# A nanobody against coenzyme PQQ synthesis protein D

The target is coenzyme PQQ synthesis protein D (PqqD) from Intrasporangiaceae.

Target sequence: MTVYRIPKGVAFVVPDGEPDPPGVVFLMHVPDGLPQVLQNSAAWIWLSAVEGEPDVADAVAHLVGRAKHEVAADVEVFLADLVGRGLLEEEPSVP

Starting nanobody, numbered sequentially rather than by an antibody scheme: QVQLQESGGGLVQPGGSLRLSCAASGTTIRWRQMGWYRQAPGKERELVASIFGAVNIDYAESVEGRFTISRDNVKNTLYLQMNSLKPEDTAMYYCRDERSGSWGQGTQVTVSS

Co-folded model of the target and the binder:
Amino acid sequence: MTVYRIPKGVAFVVPDGEPDPPGVVFLMHVPDGLPQVLQNSAAWIWLSAVEGEPDVADAVAHLVGRAKHEVAADVEVFLADLVGRGLLEEEPSVP
Amino acid sequence: QVQLQESGGGLVQPGGSLRLSCAASGTTIRWRQMGWYRQAPGKERELVASIFGAVNIDYAESVEGRFTISRDNVKNTLYLQMNSLKPEDTAMYYCRDERSGSWGQGTQVTVSS
């Protein structure tokens, strides 16, 4: 099971008035980055990862009303993209 | 409407421990950045600890190593475990929902010999 966290140097904002879970997250690499926006399934993938969901693909599948197998490949690709862009960080395993 | 209710404060001797609770209603704490703040008489309210998600936690330098913030998403409750308490920790302690800006009413912590 992979554990994710928000990398140091990434700030985030969820606008007041968003539902639970939020459908919008603004992210920025401080101090010099431009704001980036995650919406809908993108926001839910990032939020589920940061919330420590044991199975992010399953959690996202429930939020979009689909079976896990319908979304799992896309979720895994997007998680890798977020890590590659420095918007998520995989926690190292602790013995 | 977000409502926050703190409890668990009291009078304790230096070196003692207290556990504060913040019961939330009208929202879930799971999807929100939550914080504990404190305010001593005549001073500004200051951040003590904040939590977002499973492992995204920050502490004020003055409490790091002594205080632990945590949450229980099932009970929708935020906690602050305070160990090795000092007289300078005496304050009214508040929880806050950082998204809405809502505050609880506070719980008094008094550390005196």

All structures and binding effects described here are computed predictions, not measurements.

## CDR1 and the neighbouring loops

What happens when the binder's CDR1 takes the replacement Arg30Asn?

Prediction: The variant binds worse than the starting design, which remains the parent. Arg30 lies against the target's Glu51 and forms a salt bridge with its Glu53. Asn30 instead hydrogen-bonds to Glu51, as does the binder's Asn73, while the binder's Arg99 loses a hydrogen bond to the backbone of target Pro19. Neutral hydrogen bonds probably do not make up for a positive charge beside two glutamates.

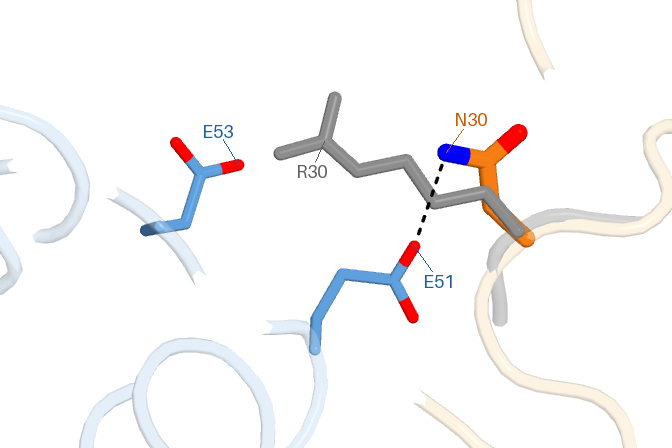
Arg30Asn is shown with the old side chain in gray, the new one in orange, and target Glu51 and Glu53 in blue. Each close-up shows one of several predicted models, with close polar atoms joined by dashes; the text follows the consensus of the predictions, so the two can differ.

How does CDR1 respond to Thr27Asn, Trp31Val and Arg32Asn together?

Prediction: Binding is greatly diminished. In the parent, Thr27 hydrogen-bonds to target Asp20, Arg32 forms a salt bridge with it, and Trp31 spreads across Asp20, Pro21, Pro22, Leu47 and Glu51. The variant cannot be placed reliably on the target. Losing a broad aromatic surface and a charge is a plausible cause, though the individual effects cannot be separated.

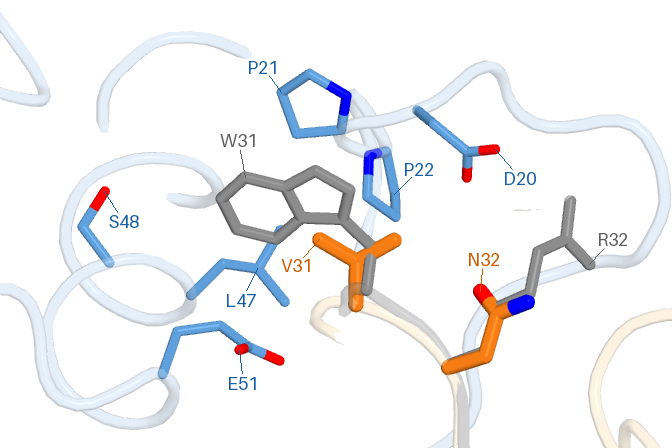
Trp31Val and Arg32Asn are laid onto the parent's pose beside target Asp20, Pro21, Pro22, Leu47 and Glu51.

What about Thr28His and Gln33Pro in CDR1, combined with Phe52Met in CDR2?

Prediction: This variant binds far worse. Thr28 and Gln33 only graze target Asp20 and Phe12, respectively, whereas Phe52 rests on a hydrophobic patch of Ile6, Phe12, Trp46 and Val50. No dependable binding arrangement emerges. Proline might distort the backbone, or methionine might fit the patch poorly, but no single replacement can be blamed.

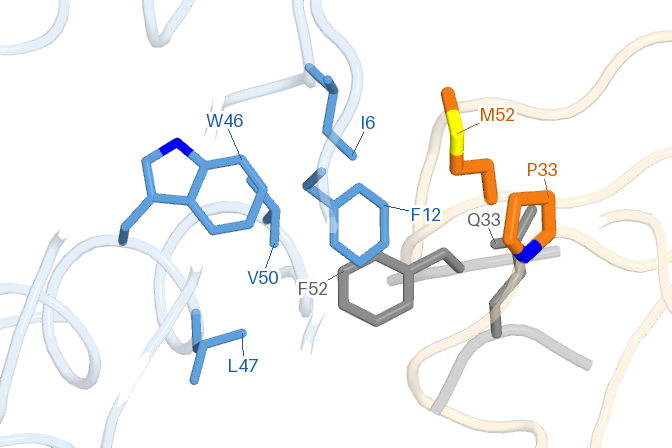
Phe52Met and Gln33Pro appear with target Ile6, Phe12, Trp46, Leu47 and Val50.

In CDR3, what does Arg99Leu do on its own?

Prediction: It sharply diminishes binding. Arg99 runs along target Val14, Pro15 and Asp16, hydrogen-bonds to the backbones of Glu18 and Pro19, and forms a salt bridge with Asp20. With leucine, the model finds no convincing complex. Leucine offers a nonpolar surface, but this acidic loop appears to need arginine's reach and charged, hydrogen-bonding tip.

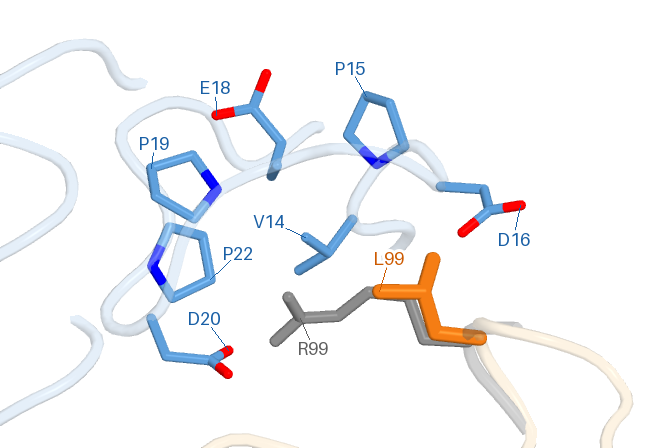
Arg99Leu is overlaid on the parent's pose near target Val14, Pro15, Asp16, Glu18, Pro19 and Asp20.

Where do Thr27Val and Arg30Leu in CDR1, plus Ser100Gly in CDR3, take the design?

Prediction: Binding becomes far worse, and the nanobody's placement is uncertain. Valine lacks the hydroxyl that Thr27 offers target Asp20, and leucine cannot reproduce the salt bridge from Arg30 to target Glu53. Ser100 only brushes target Asp16, although glycine could loosen its loop. Removing polar partners from an acidic surface may explain the combined result.

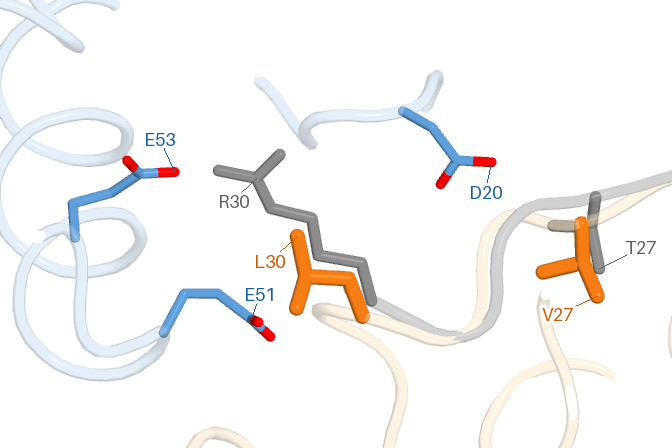
Arg30Leu and Thr27Val are placed on the parent's pose with target Asp20, Glu51 and Glu53.

## Small residues in CDR1 and CDR2

What follows from Gly53Asp in the binder's CDR2?

Prediction: The replacement strongly diminishes binding. Gly53 makes only glancing contact with target Val50 and Glu51, yet the variant yields no trustworthy bound structure. Glycine takes little room and permits unusual backbone angles, so a side chain here may crowd the interface or strain the loop. Repulsion from Glu51 could add to the cost.

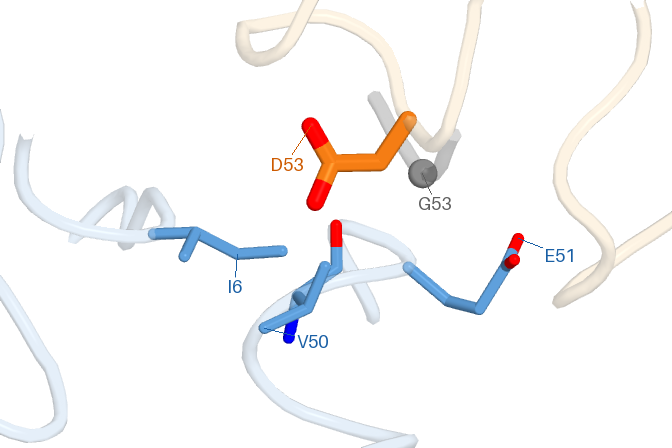
Gly53Asp is superimposed on the parent's pose beside target Ile6, Val50 and Glu51.

And what follows from Thr27Gly in CDR1?

Prediction: It boosts binding, and this variant becomes the parent. Position 27 gives up its hydrogen bond to target Asp20 and now scarcely meets it, while the binder's Thr28 settles against that aspartate. Binder Arg99 also loses its bond to the backbone of target Pro19. The lost bonds do not explain a gain, but glycine may let CDR1 sit more comfortably.

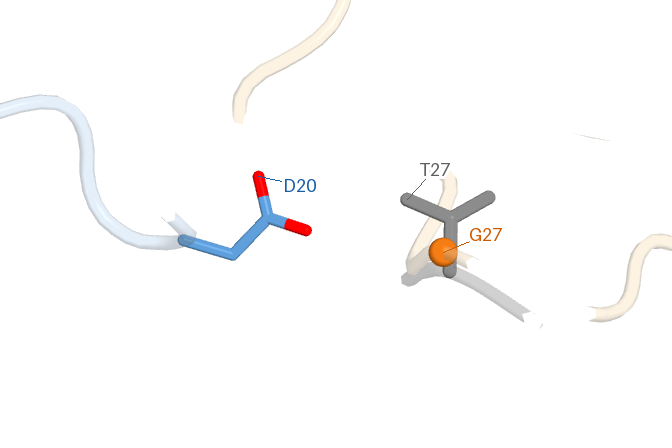
Thr27Gly is shown next to target Asp20.

With Gly27 carried forward, how does Gly53Lys in CDR2 fare?

Prediction: The variant binds much worse. Glycine's light contact with target Val50 and Glu51 gives way to a complex too uncertain to interpret. Lysine could in principle pair with Glu51, but both charges have now fared badly here. That points toward limited space or backbone shape as the shared problem.

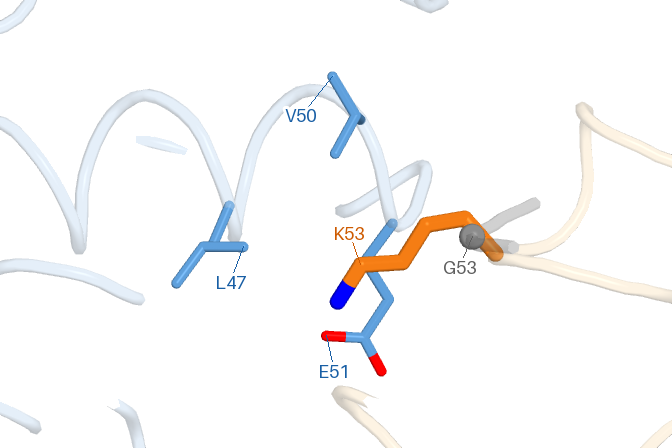
Gly53Lys appears with target Leu47, Val50 and Glu51.

## CDR2 and the aromatic side chains

What is the effect of Asn56Glu in CDR2?

Prediction: Binding is diminished. Asn56 lies against target Arg5 and Ile6 and hydrogen-bonds to the Ile6 backbone. Glu56 keeps both Ile6 interactions but loses contact with Arg5, despite their opposite charges. The binder's Gln33 and Val55 also lose their contacts with target Phe12 and Val3, respectively, suggesting that the longer side chain shifts the local fit.

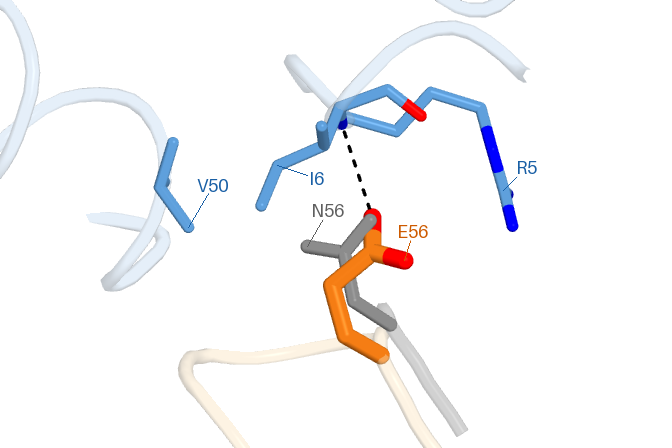
Asn56Glu is drawn beside target Arg5, Ile6 and Val50.

What if all three loops change at once, through Trp31Gln, Phe52Asn and Ser100Tyr?

Prediction: The combination binds far worse, with no well-defined position on the target. In the parent, Trp31 covers a surface that includes target Pro21, Pro22 and Leu47, Phe52 covers the patch around Ile6 and Phe12, and Ser100 hardly reaches Asp16. Polar amides probably suit those nonpolar surfaces poorly, although the new tyrosine may also contribute.

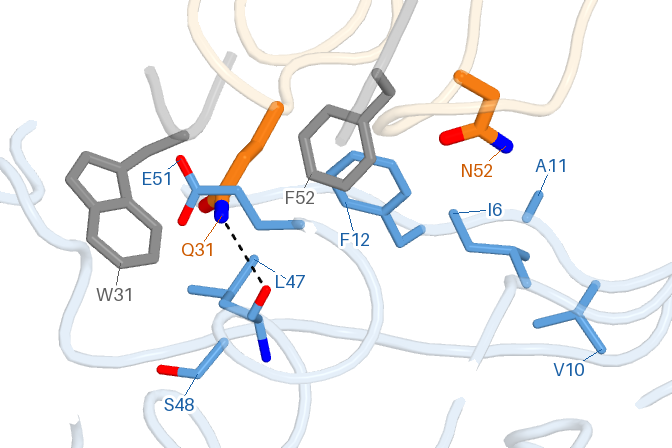
Trp31Gln and Phe52Asn are shown among target residues including Ile6, Phe12, Leu47 and Glu51.

How does Asn56Ile, a nonpolar replacement in CDR2, compare with the parent?

Prediction: It diminishes binding severely. The parent's contacts with target Arg5 and Ile6 cannot be followed in the variant, because its docking is unreliable. Isoleucine's branched side chain cannot hydrogen-bond to the Ile6 backbone. Glutamate keeps a bond there and costs less, which suggests that this polar link matters.

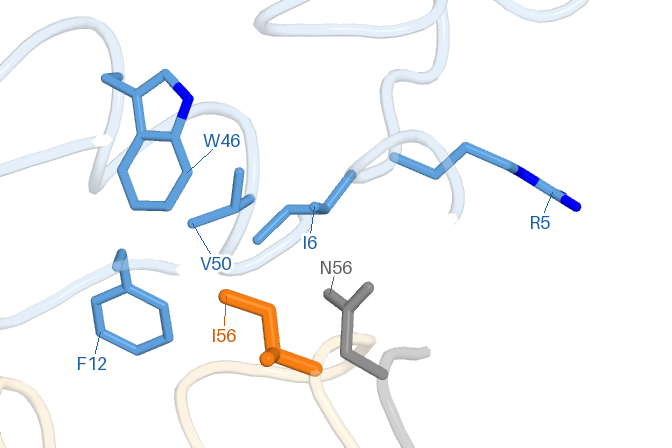
Asn56Ile appears with target Arg5, Ile6, Phe12, Trp46 and Val50.

What comes of Arg30Lys in CDR1 alongside Phe52Val and Val55Tyr in CDR2?

Prediction: The variant binds better, and all three replacements join Gly27 in the new parent. Lys30 preserves the contact with target Glu51 and the salt bridge with Glu53. Val52 still meets target Ile6 and Phe12 but gives up Trp46 and Val50. Where Val55 lies against target Val3 and Arg5, Tyr55 lies against Val3 and Gly52 and makes a backbone hydrogen bond to Arg5.

Nearby, the backbone hydrogen bond from binder Ala54 moves from the backbone of target Val50 to that of Glu51, and framework Asn73 gains a hydrogen bond to Glu51. A smaller residue at 52 and a larger one at 55 may let CDR2 reseat itself, but the gain belongs to the set as a whole.

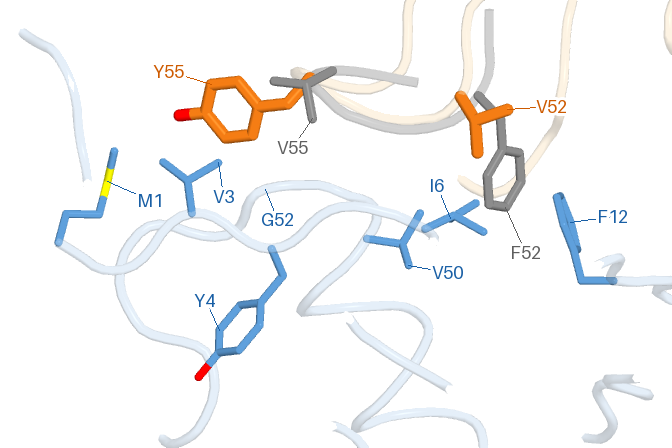
Val55Tyr and Phe52Val are drawn with target residues including Val3, Ile6, Phe12, Val50 and Gly52.

From this parent, what do Trp31Phe, Ala54Asn and Ser100Tyr do, one in each loop?

Prediction: Together they greatly diminish binding. Phe31 keeps target Pro21 and Leu47 and adds packing and a backbone hydrogen bond with Glu51, but loses tryptophan's contacts with Asp20 and Pro22. Asn54 retains the backbone pairing with Glu51 and adds a further bond to that backbone. Tyr100 skims target Glu18 instead of Asp16.

Binder Arg99 likewise shifts from Asp16 to Glu18, and binder Asn56 gains a bond to the backbone of target Val50. Reduced coverage of the proline-rich loop may outweigh these additions, though the contacts do not clearly account for so large a loss.

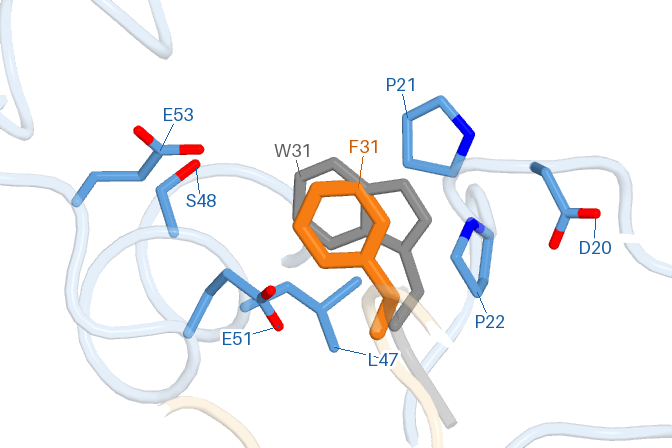
Trp31Phe is shown with target residues including Asp20, Pro21, Pro22, Leu47 and Glu51.

How do Tyr55Leu and Asn56Arg in CDR2 combine with Arg99Gly in CDR3?

Prediction: The result binds far worse, and no credible complex is found. In the parent, Tyr55 and Asn56 hold the target's N-terminal stretch at Val3, Arg5 and Ile6, while Arg99 lies along Val14 to Asp16 and pairs with Asp20. Both regions may be disturbed. Given the earlier Arg99Leu result, removing that arginine is a likely contributor.

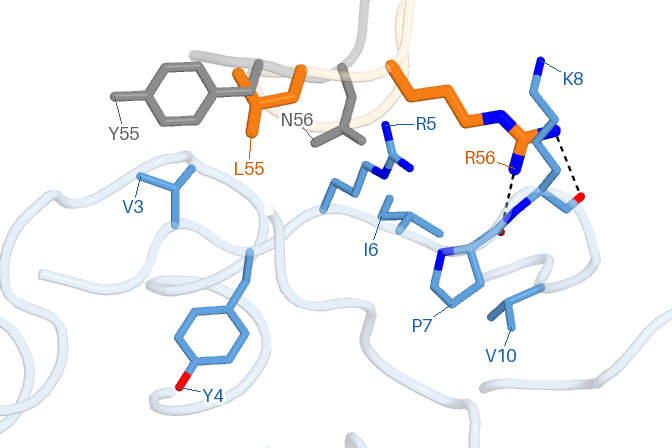
Tyr55Leu and Asn56Arg appear beside target Val3 through Lys8 and Val10.

## The arginines of CDR1 and CDR3

What does Arg32Lys, which keeps the positive charge, do in CDR1?

Prediction: Binding is much worse. Arg32 forms a salt bridge with target Asp20, whereas Lys32 merely grazes Phe12. Binder Arg99 loses its own salt bridge to Asp20 as well, although it gains contact with target Val13 and binder Trp31 gains a hydrogen bond to Asp20. Arginine's broad guanidinium group may organize this charged cluster in a way that lysine's amine cannot.

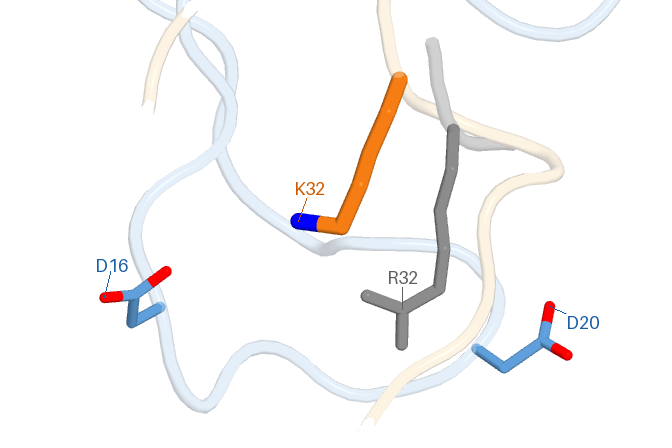
Arg32Lys is drawn with target Asp16 and Asp20.

And what about the same exchange in CDR3, Arg99Lys?

Prediction: It too diminishes binding greatly. Arg99 rests along target Val14, Pro15 and Asp16 and pairs with Asp20. Lys99 has only faint contact with Val14, Pro15, Asp16 and Glu18, and the salt bridge is gone. Taken with the leucine and glycine variants, this suggests that arginine's shape matters along with its charge.

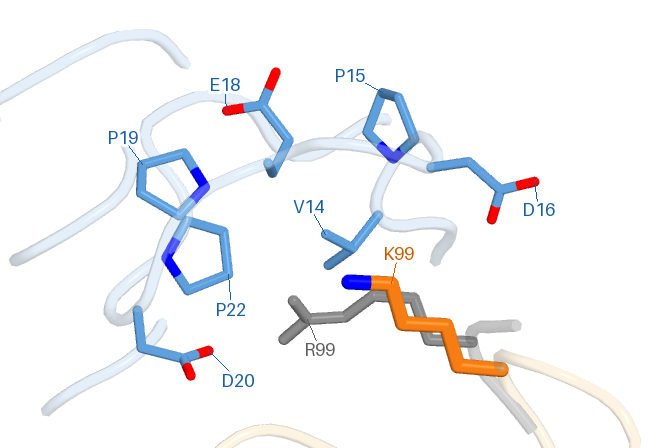
Arg99Lys is shown near target Val14, Pro15, Asp16, Glu18 and Asp20.

## The whole interface

The best design carries Thr27Gly, Arg30Lys, Phe52Val and Val55Tyr. It is predicted to bind far better than the starting nanobody, with moderate confidence in the modelled interface.

Its sequence: QVQLQESGGGLVQPGGSLRLSCAASGGTIKWRQMGWYRQAPGKERELVASIVGAYNIDYAESVEGRFTISRDNVKNTLYLQMNSLKPEDTAMYYCRDERSGSWGQGTQVTVSS

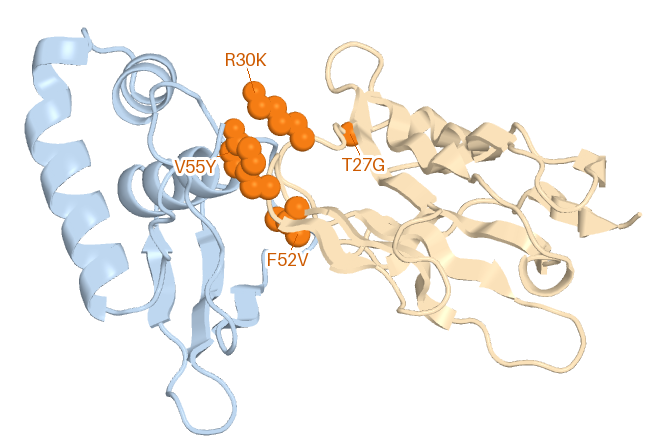
The final complex shows the target in pale blue and the binder in pale orange, with side chains that differ from the start as orange spheres.

So what does this target want from a binder? At its acidic, proline-rich loop, the predictions favor arginines at binder positions 32 and 99, both paired with target Asp20, and a glycine at 27, with Thr28 meeting the same aspartate. They also favor a broad Trp31 over the prolines, although that position is only changed in combinations. Around target Glu51 and Glu53, they favor a positive residue at binder position 30, with framework Arg71 and Asn73 also engaging Glu51.

In CDR2, the favored pattern is a nonpolar Val52 and an aromatic Tyr55, supported as a set with Lys30, plus glycine at 53, a backbone hydrogen bond from Ala54 and a compact, polar Asn56. The predictions argue against lysine in place of Arg32 or Arg99, removing the charge at 30 or 99, charged side chains at 53, and glutamate or isoleucine at 56.